# Fitting a nanobody to acyl carrier protein

This site on bacterial acyl carrier protein poses a mixed chemical problem. Its helical face offers small side chains and a tyrosine to pack against, while aspartates and glutamates in and around it need water or polar partners. A binder has to accommodate both.

Target sequence: METLDIIKDILNDKLDIEPEKVTEETTFEDLEIDSLDQVELICELEDRLGIDFGEPEDLKTVGDVIAYTATLK

Starting nanobody: DVQLVESGGGLVQPGGSLRLSCAASGFTVSTTGMGWFRQAPGKEREFIGSILGASGGTFYAVSEKGRFTISRDNSKNTLYLQMNSLRPEDTAVYYCAAVDYGGDAEFAYWGQGTLVTVSS

Predicted structure:
């Protein structure tokens, strides 16, 4: 399952965001999610991928989350 | 077609500096997560650092912090690695890599590498 699809699933399940609105270019500002929402996304993504994200900084888009994930592998 | 071409490697004295370039085609560096890696003879490939796509945030391996700087020139579609205070143990083939957003969030595109030799 592609990492983008996992992120779409989390955003839909946890934050009620329509998956079709989400691409790697989508900003968190566009989705109107706050820092707590970002933490929830990161925590769930950690669980599904089995990796420790630590305290990521400077994540503006969904694509940045994907690139940060690649950095940790 | 995605293509990455490293350049700028060569022989340098200990304590010297060197800037590596990674010319990209087939995608835009300003929106793509990229990284630098190296592989010394007989060793496993080692992560040096990365730059996130849209945000431009940078991340470095702890051991390389402060000596190496990753940057990009969007007008030239090129990624750079500035290496300072070089040591003989920095001798390796250096690779740039790019993230495939359509896959498992991994560095999937790689250059051929450029050799850096640090020696008296």
């Amino acid at each position: 399952m592609e990492t983008l699809d996992i992120i779409k699933d989390i955003l839909n399940d946890k934050l009620d965001i329509e998956p079709e609105k989400v691409t790697e270019e989508t900003t968190f500002e566009d989705l109107e999610i706050d820092s707590l929402d970002q933490v929830e996304l990161i925590c769930e993504l950690e669980d599904r991928l089995g990796i420790d994200f630590g305290e990521p900084e400077d994540l503006k888009t969904v694509g940045d989350v994907i690139a940060y994930t690649a950095t940790l592998k | 077609d995605v293509q990455l071409v490293e350049s700028g490697g060569g022989l340098v004295q200990p304590g010297g500096s060197l800037r590596l370039s990674c010319a990209a085609s087939g995608f835009t560096v300003s929106t793509t997560g990229m990284g630098w890696f190296r592989q010394a003879p007989g060793k496993e490939r080692e992560f040096i650092g990365s730059i996130l796509g849209a945000s431009g945030g940078t991340f470095y391996a702890v051991s390389e912090k402060g000596r190496f700087t990753i940057s990009r020139d969007n007008s030239k579609n090129t990624l750079y690695l500035q290496m300072n205070s070089l040591r003989p143990e920095d001798t390796a083939v250096y690779y740039c890599a790019a993230v495939d957003y359509g896959g498992d969030a991994e560095f999937a595109y790689w250059g051929q590498g450029t050799l850096v030799t640090v020696s008296s």

All structures and binding outcomes here are computed, and none has been checked by experiment. Each design makes one swap in the parent sequence, meaning the best design so far.

## Phe107 to Pro

Problem: Binder Phe107, in CDR3, rests against target Ala70 and Thr71. Comment on whether a swap to Pro favours or disfavours predicted binding.

Solution: It strongly disfavours predicted binding, and no reliable pose emerges. Proline probably both removes the ring's packing and constrains the loop. Phe107 stays.

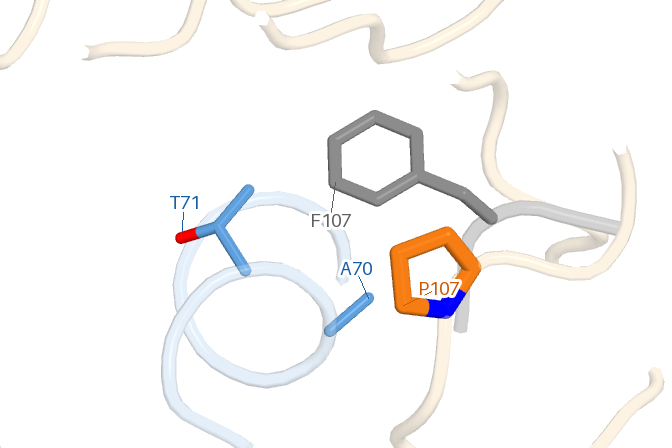
Phe107 to Pro near target Ala70 and Thr71, with the old side chain gray, the new one orange and target residues blue. Each close-up shows one of several predicted models, with close polar atoms joined by dashes; the text follows the consensus of the predictions, so the two can differ.

## Ser50 to Arg

Problem: Binder Ser50, in CDR2, touches and hydrogen-bonds to target Thr71. Does a swap to Arg leave binding unchanged?

Solution: No, predicted binding falls sharply, and the binder's placement becomes uncertain. Arginine is probably too long for this space. Ser50 stays.

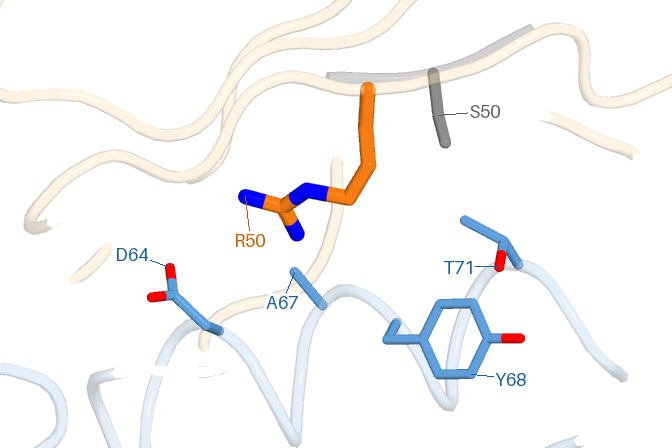
Ser50 to Arg near target Asp64, Ala67, Tyr68 and Thr71.

## Leu52 to Pro

Problem: Binder Leu52, in CDR2, lies against target Ala67 and Tyr68. Assess whether the Pro variant is likely to gain or lose affinity.

Solution: It is predicted to lose much affinity, with no dependable pose. Proline may give up nonpolar contact with the helix and distort CDR2. Leu52 is kept.

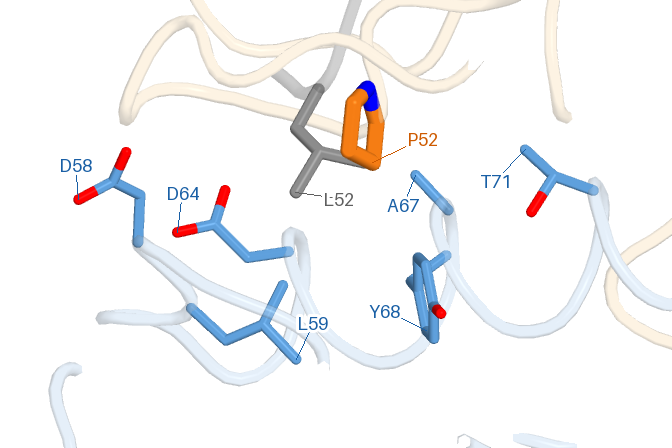
Leu52 to Pro near target Asp64, Ala67 and Tyr68.

## Ser50 to Tyr

Problem: Consider swapping binder Ser50, the hydrogen-bond partner of target Thr71, to Tyr. Does it raise, lower or preserve binding?

Solution: It greatly lowers predicted binding, leaving the pose unresolved. Tyrosine keeps a hydroxyl yet fares like arginine, which suggests a size limit. Ser50 remains.

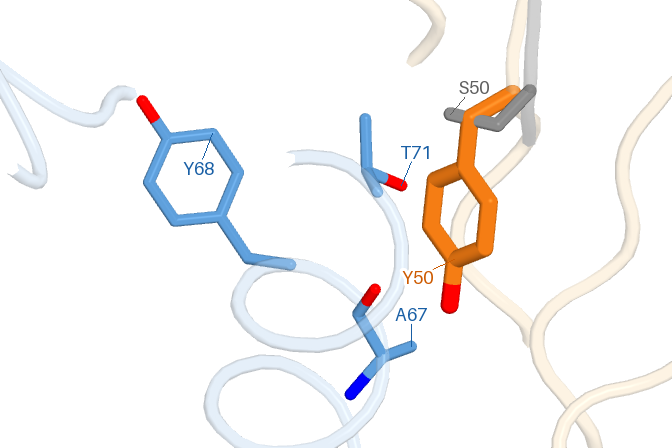
Ser50 to Tyr, laid onto the parent's pose, near target Ala67, Tyr68 and Thr71.

## Ser55 to His

Problem: Binder Ser55, in CDR2, touches target Asp58 and Lys60. Its hydroxyl hydrogen-bonds to the Asp58 backbone, and its own backbone to target Asp64. True or false: with His here, the design binds less well than the parent sequence.

Solution: True, it is predicted to bind far less well, and its contacts are uncertain. The larger ring probably cannot reproduce serine's short hydrogen bond. Ser55 stays.

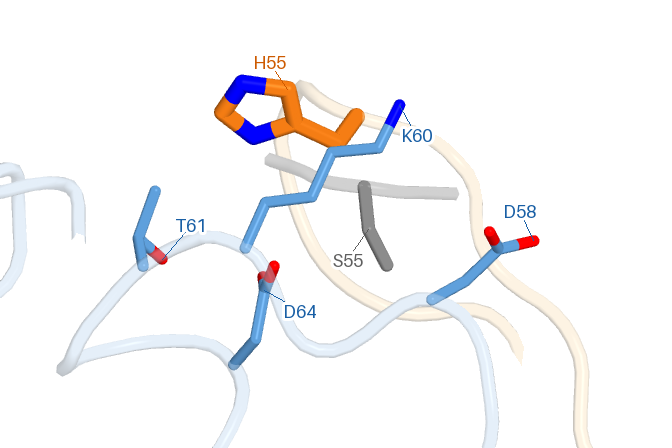
Ser55 to His near target Asp58, Lys60, Thr61 and Asp64.

## Glu106 to Leu

Problem: Binder Glu106, in CDR3, only grazes target Ala70. Comment on whether a swap to Leu favours or disfavours binding.

Solution: It strongly disfavours modelled binding, and no convincing pose is found. So slight a contact does not explain the loss. Glu106 is kept.

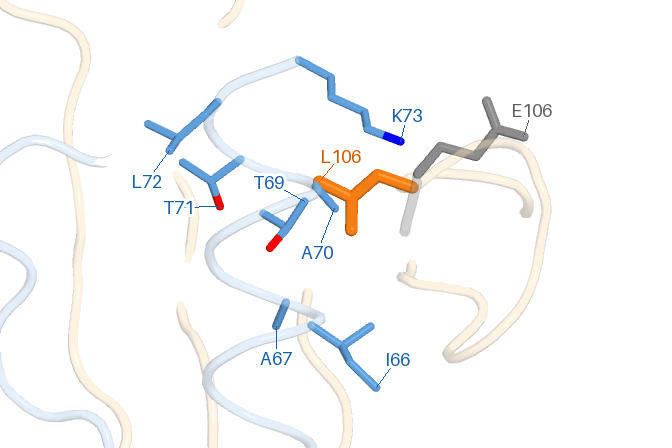
Glu106 to Leu, laid onto the parent's pose, near target Ala70, Thr71 and Lys73.

## Ala54 to Tyr

Problem: Binder Ala54, in CDR2, hydrogen-bonds through its backbone to target Asp64. Does a swap to Tyr leave binding unchanged?

Solution: No, predicted binding goes up. The backbone bond survives, and tyrosine adds packing against target Thr61, probably covering surface that a methyl group cannot reach. Tyr54 joins the parent sequence.

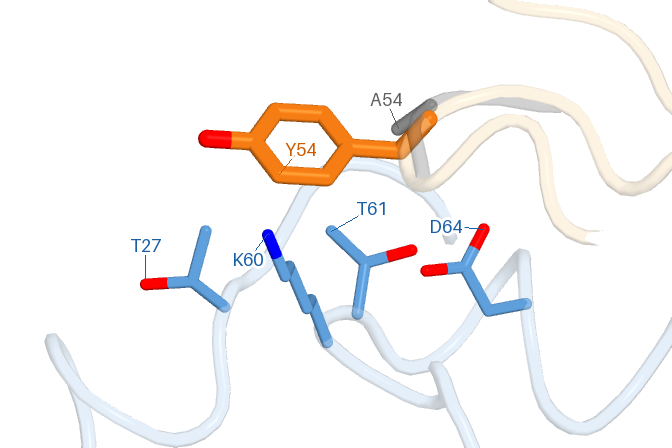
Ala54 to Tyr near target Thr27, Lys60, Thr61 and Asp64.

## Tyr101 to Ile

Problem: Binder Tyr101, in CDR3, lies across target Glu24, Gly63 and Ile66. Assess whether the Ile variant is likely to gain or lose affinity.

Solution: A large loss is predicted, with no reliable pose. A flat ring may settle over the target's glycine better than a branched side chain can. Tyr101 stays.

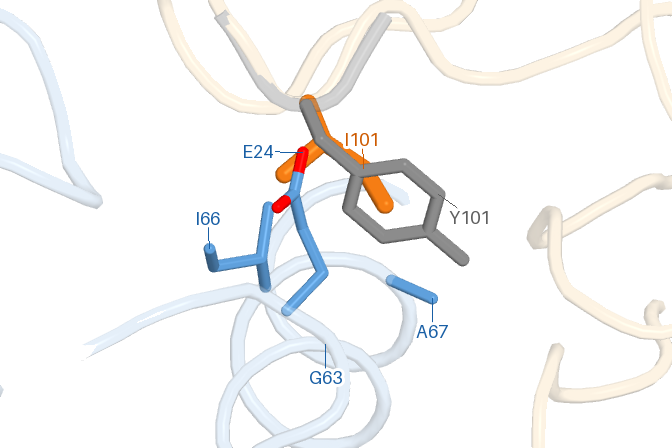
Tyr101 to Ile near target Glu24, Gly63, Ile66 and Ala67.

## Ala105 to Asp

Problem: Binder Ala105, in CDR3, nestles among target Thr3, Ile66 and Thr69. Consider Asp here. Does it raise, lower or preserve binding?

Solution: It greatly lowers predicted binding. Aspartate hydrogen-bonds to target Thr3 and forms a salt bridge with target Lys73, but leaves Ile66 and Thr69. Binder Gly103 and Asp104 also lose their backbone hydrogen bonds to Thr3 and Lys73, respectively. The new bonds apparently cannot repay the cost of putting a charge in a methyl-sized niche. Ala105 remains.

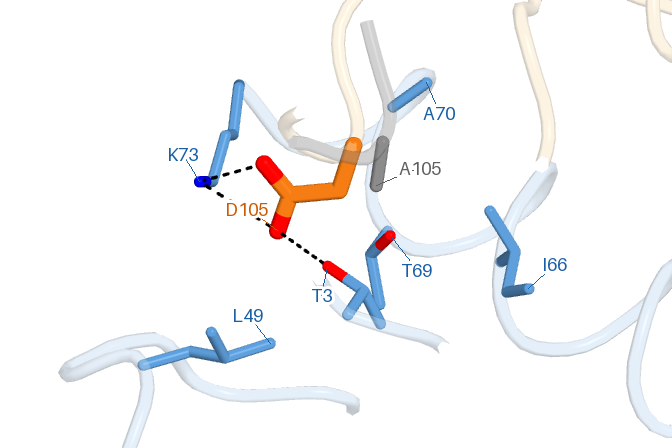
Ala105 to Asp near target Thr3, Ile66, Thr69 and Lys73.

## Tyr101 to Leu

Problem: Binder Tyr101 covers target Glu24, Gly63 and Ile66. True or false: with Leu here, the design binds less well than the parent sequence.

Solution: True, it is predicted to bind less well. Leucine touches the same residues, perhaps less snugly than a ring. Binder Asp104 also comes close to target Glu2, which may add repulsion. Tyr101 is kept.

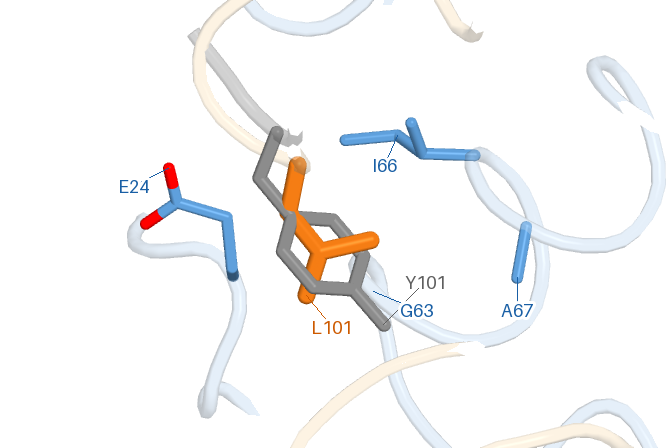
Tyr101 to Leu near target Glu24, Gly63, Ile66 and Ala67.

## Tyr101 to Ser

Problem: Comment on whether swapping binder Tyr101, which meets target Glu24, Gly63 and Ile66, to Ser favours or disfavours binding.

Solution: It strongly disfavours predicted binding. Serine only brushes Glu24. Binder Gly103 gains backbone hydrogen bonds to target Leu4 and Glu24, and binder Ala105 meets target Ala70, but binder Asp104 loses its bond to target Lys73. Together, the swaps here suggest that both bulk and shape matter. Tyr101 stays.

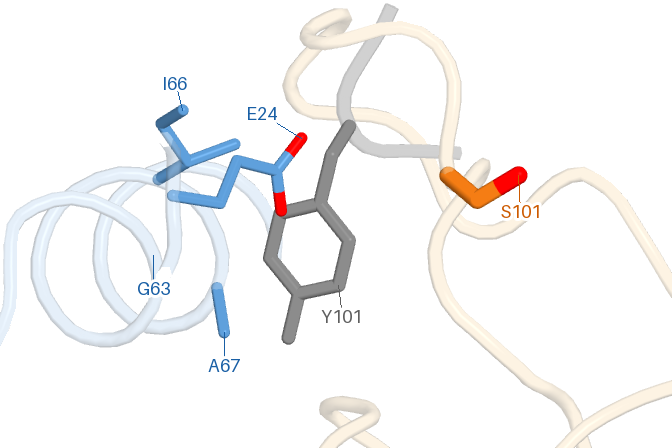
Tyr101 to Ser near target Glu24, Gly63, Ile66 and Ala67.

## Tyr54 to Lys

Problem: Binder Tyr54 touches target Thr61 and bonds through its backbone to target Asp64. Does a swap to Lys leave binding unchanged?

Solution: No, predicted binding drops steeply, and the pose is uncertain. Despite the nearby acids, a flexible cation seems a poor substitute for the ring. Tyr54 remains.

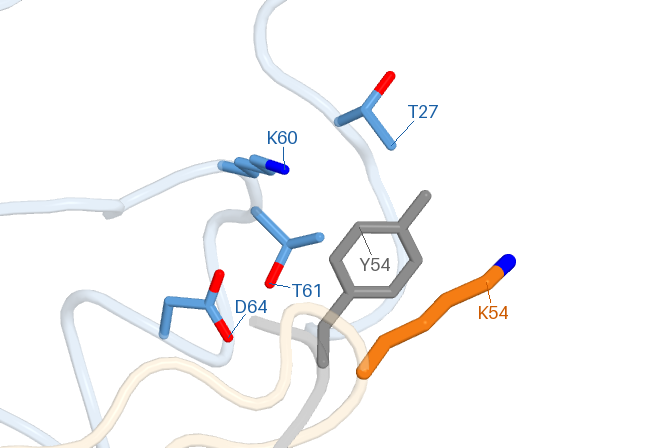
Tyr54 to Lys near target Thr27, Lys60, Thr61 and Asp64.

## Gly102 to His

Problem: Binder Gly102, in CDR3, makes only marginal contact with target Glu2. Assess whether the His variant is likely to gain or lose affinity.

Solution: It is predicted to gain affinity. Histidine hydrogen-bonds to target Glu24, while binder Ala105 loses contact with target Ile66. Giving the acid a polar partner probably outweighs that loss. His102 joins Tyr54 in the parent sequence.

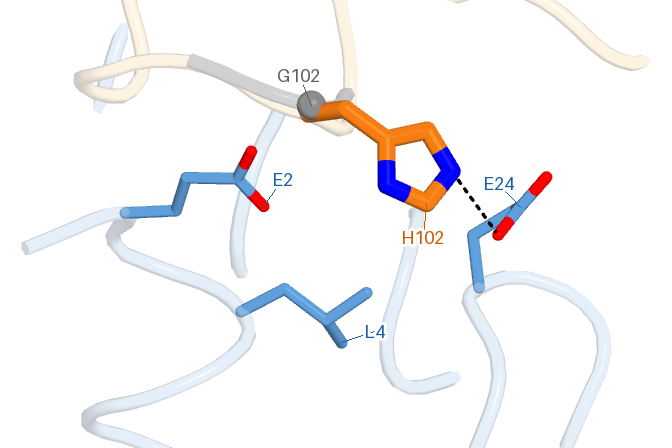
Gly102 to His near target Glu2, Leu4 and Glu24.

## Phe107 to Tyr

Problem: Binder Phe107 sits against target Ala70 and Thr71. Consider Tyr here. Does it raise, lower or preserve binding?

Solution: It roughly preserves predicted binding. Tyrosine still touches Ala70 and now hydrogen-bonds to Thr71, while binder Ser50 loses its packing against Thr71. These changes may cancel. The parent sequence keeps Phe107.

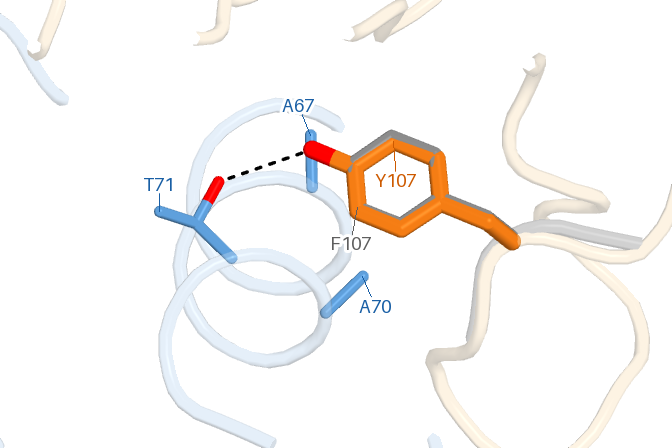
Phe107 to Tyr near target Ala67, Ala70 and Thr71.

## Gly53 to Lys

Problem: Binder Gly53, in CDR2, just skims target Asp64. True or false: with Lys here, the design binds less well than the parent sequence.

Solution: True, it is predicted to bind far less well, with no dependable pose. The contact alone does not explain this, but the loop may need glycine's small size or backbone freedom. Gly53 stays.

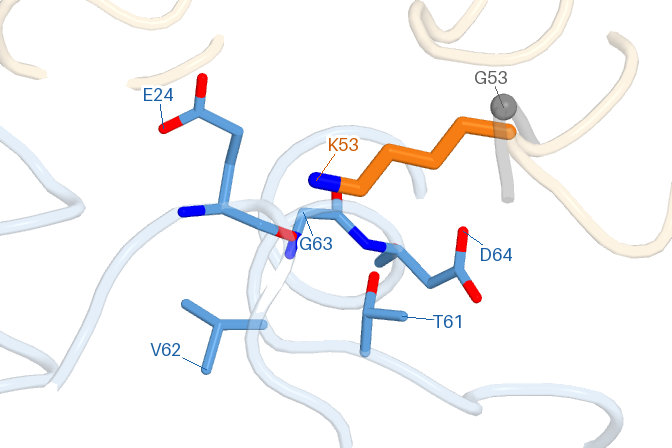
Gly53 to Lys, laid onto the parent's pose, near target Glu24, Thr61 and Asp64.

## Tyr54 to Ser

Problem: In the current parent sequence, binder Tyr54 spans target Glu24, Glu25, Thr61 and Gly63 and keeps its backbone bond to Asp64. Comment on whether a swap to Ser favours or disfavours binding.

Solution: It disfavours predicted binding. Serine retains only the backbone bond, and binder Leu52 loses contact with target Asp64. Like alanine, serine is probably too short to cover this surface. Tyr54 is kept.

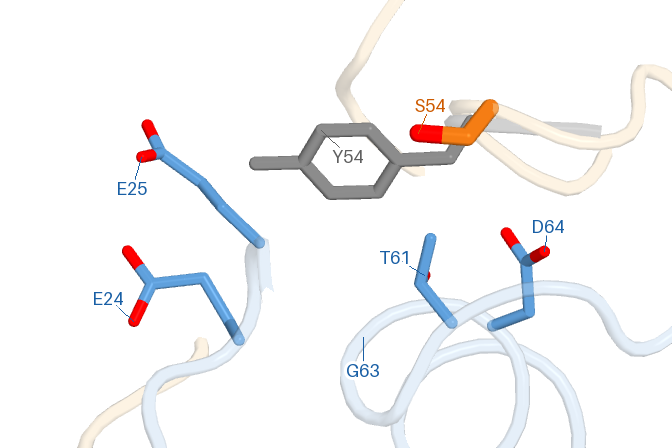
Tyr54 to Ser near target Glu24, Glu25, Thr61, Gly63 and Asp64.

## What this target wants from a binder

The best design carries Ala54 to Tyr and Gly102 to His. Its interface is confidently modelled, and it is predicted to bind far better than the starting nanobody.

Final sequence: DVQLVESGGGLVQPGGSLRLSCAASGFTVSTTGMGWFRQAPGKEREFIGSILGYSGGTFYAVSEKGRFTISRDNSKNTLYLQMNSLRPEDTAVYYCAAVDYHGDAEFAYWGQGTLVTVSS

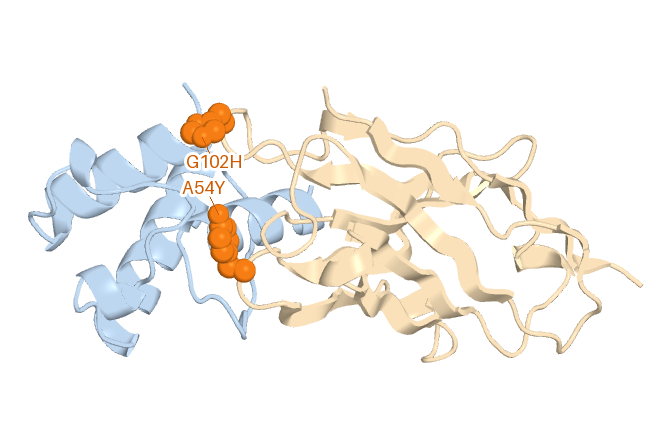
The final complex, with the target pale blue, the binder pale orange, and binder Tyr54 and His102 side chains as orange spheres.

The predictions favour broad aromatic side chains at binder positions 54 and 101, over the patch around target Glu24 and Gly63, and a hydrogen-bond partner for Glu24, such as histidine, at 102. Along the target helix they favour nonpolar Leu52 and a ring at 107, either Phe or Tyr. Binder Phe47, Phe59 and Val99 also line this helix but are untested.

Where the fit appears close, the predictions favour small binder residues: Ser50 and Ser55 for hydrogen bonds, Ala105 for packing, and Gly53 perhaps for loop shape. They also favour keeping Glu106, for reasons that remain unclear. They disfavour proline at 52 or 107, bulk at 50 or 55, aspartate at 105, and lysine at 53 or 54, even beside this acidic surface.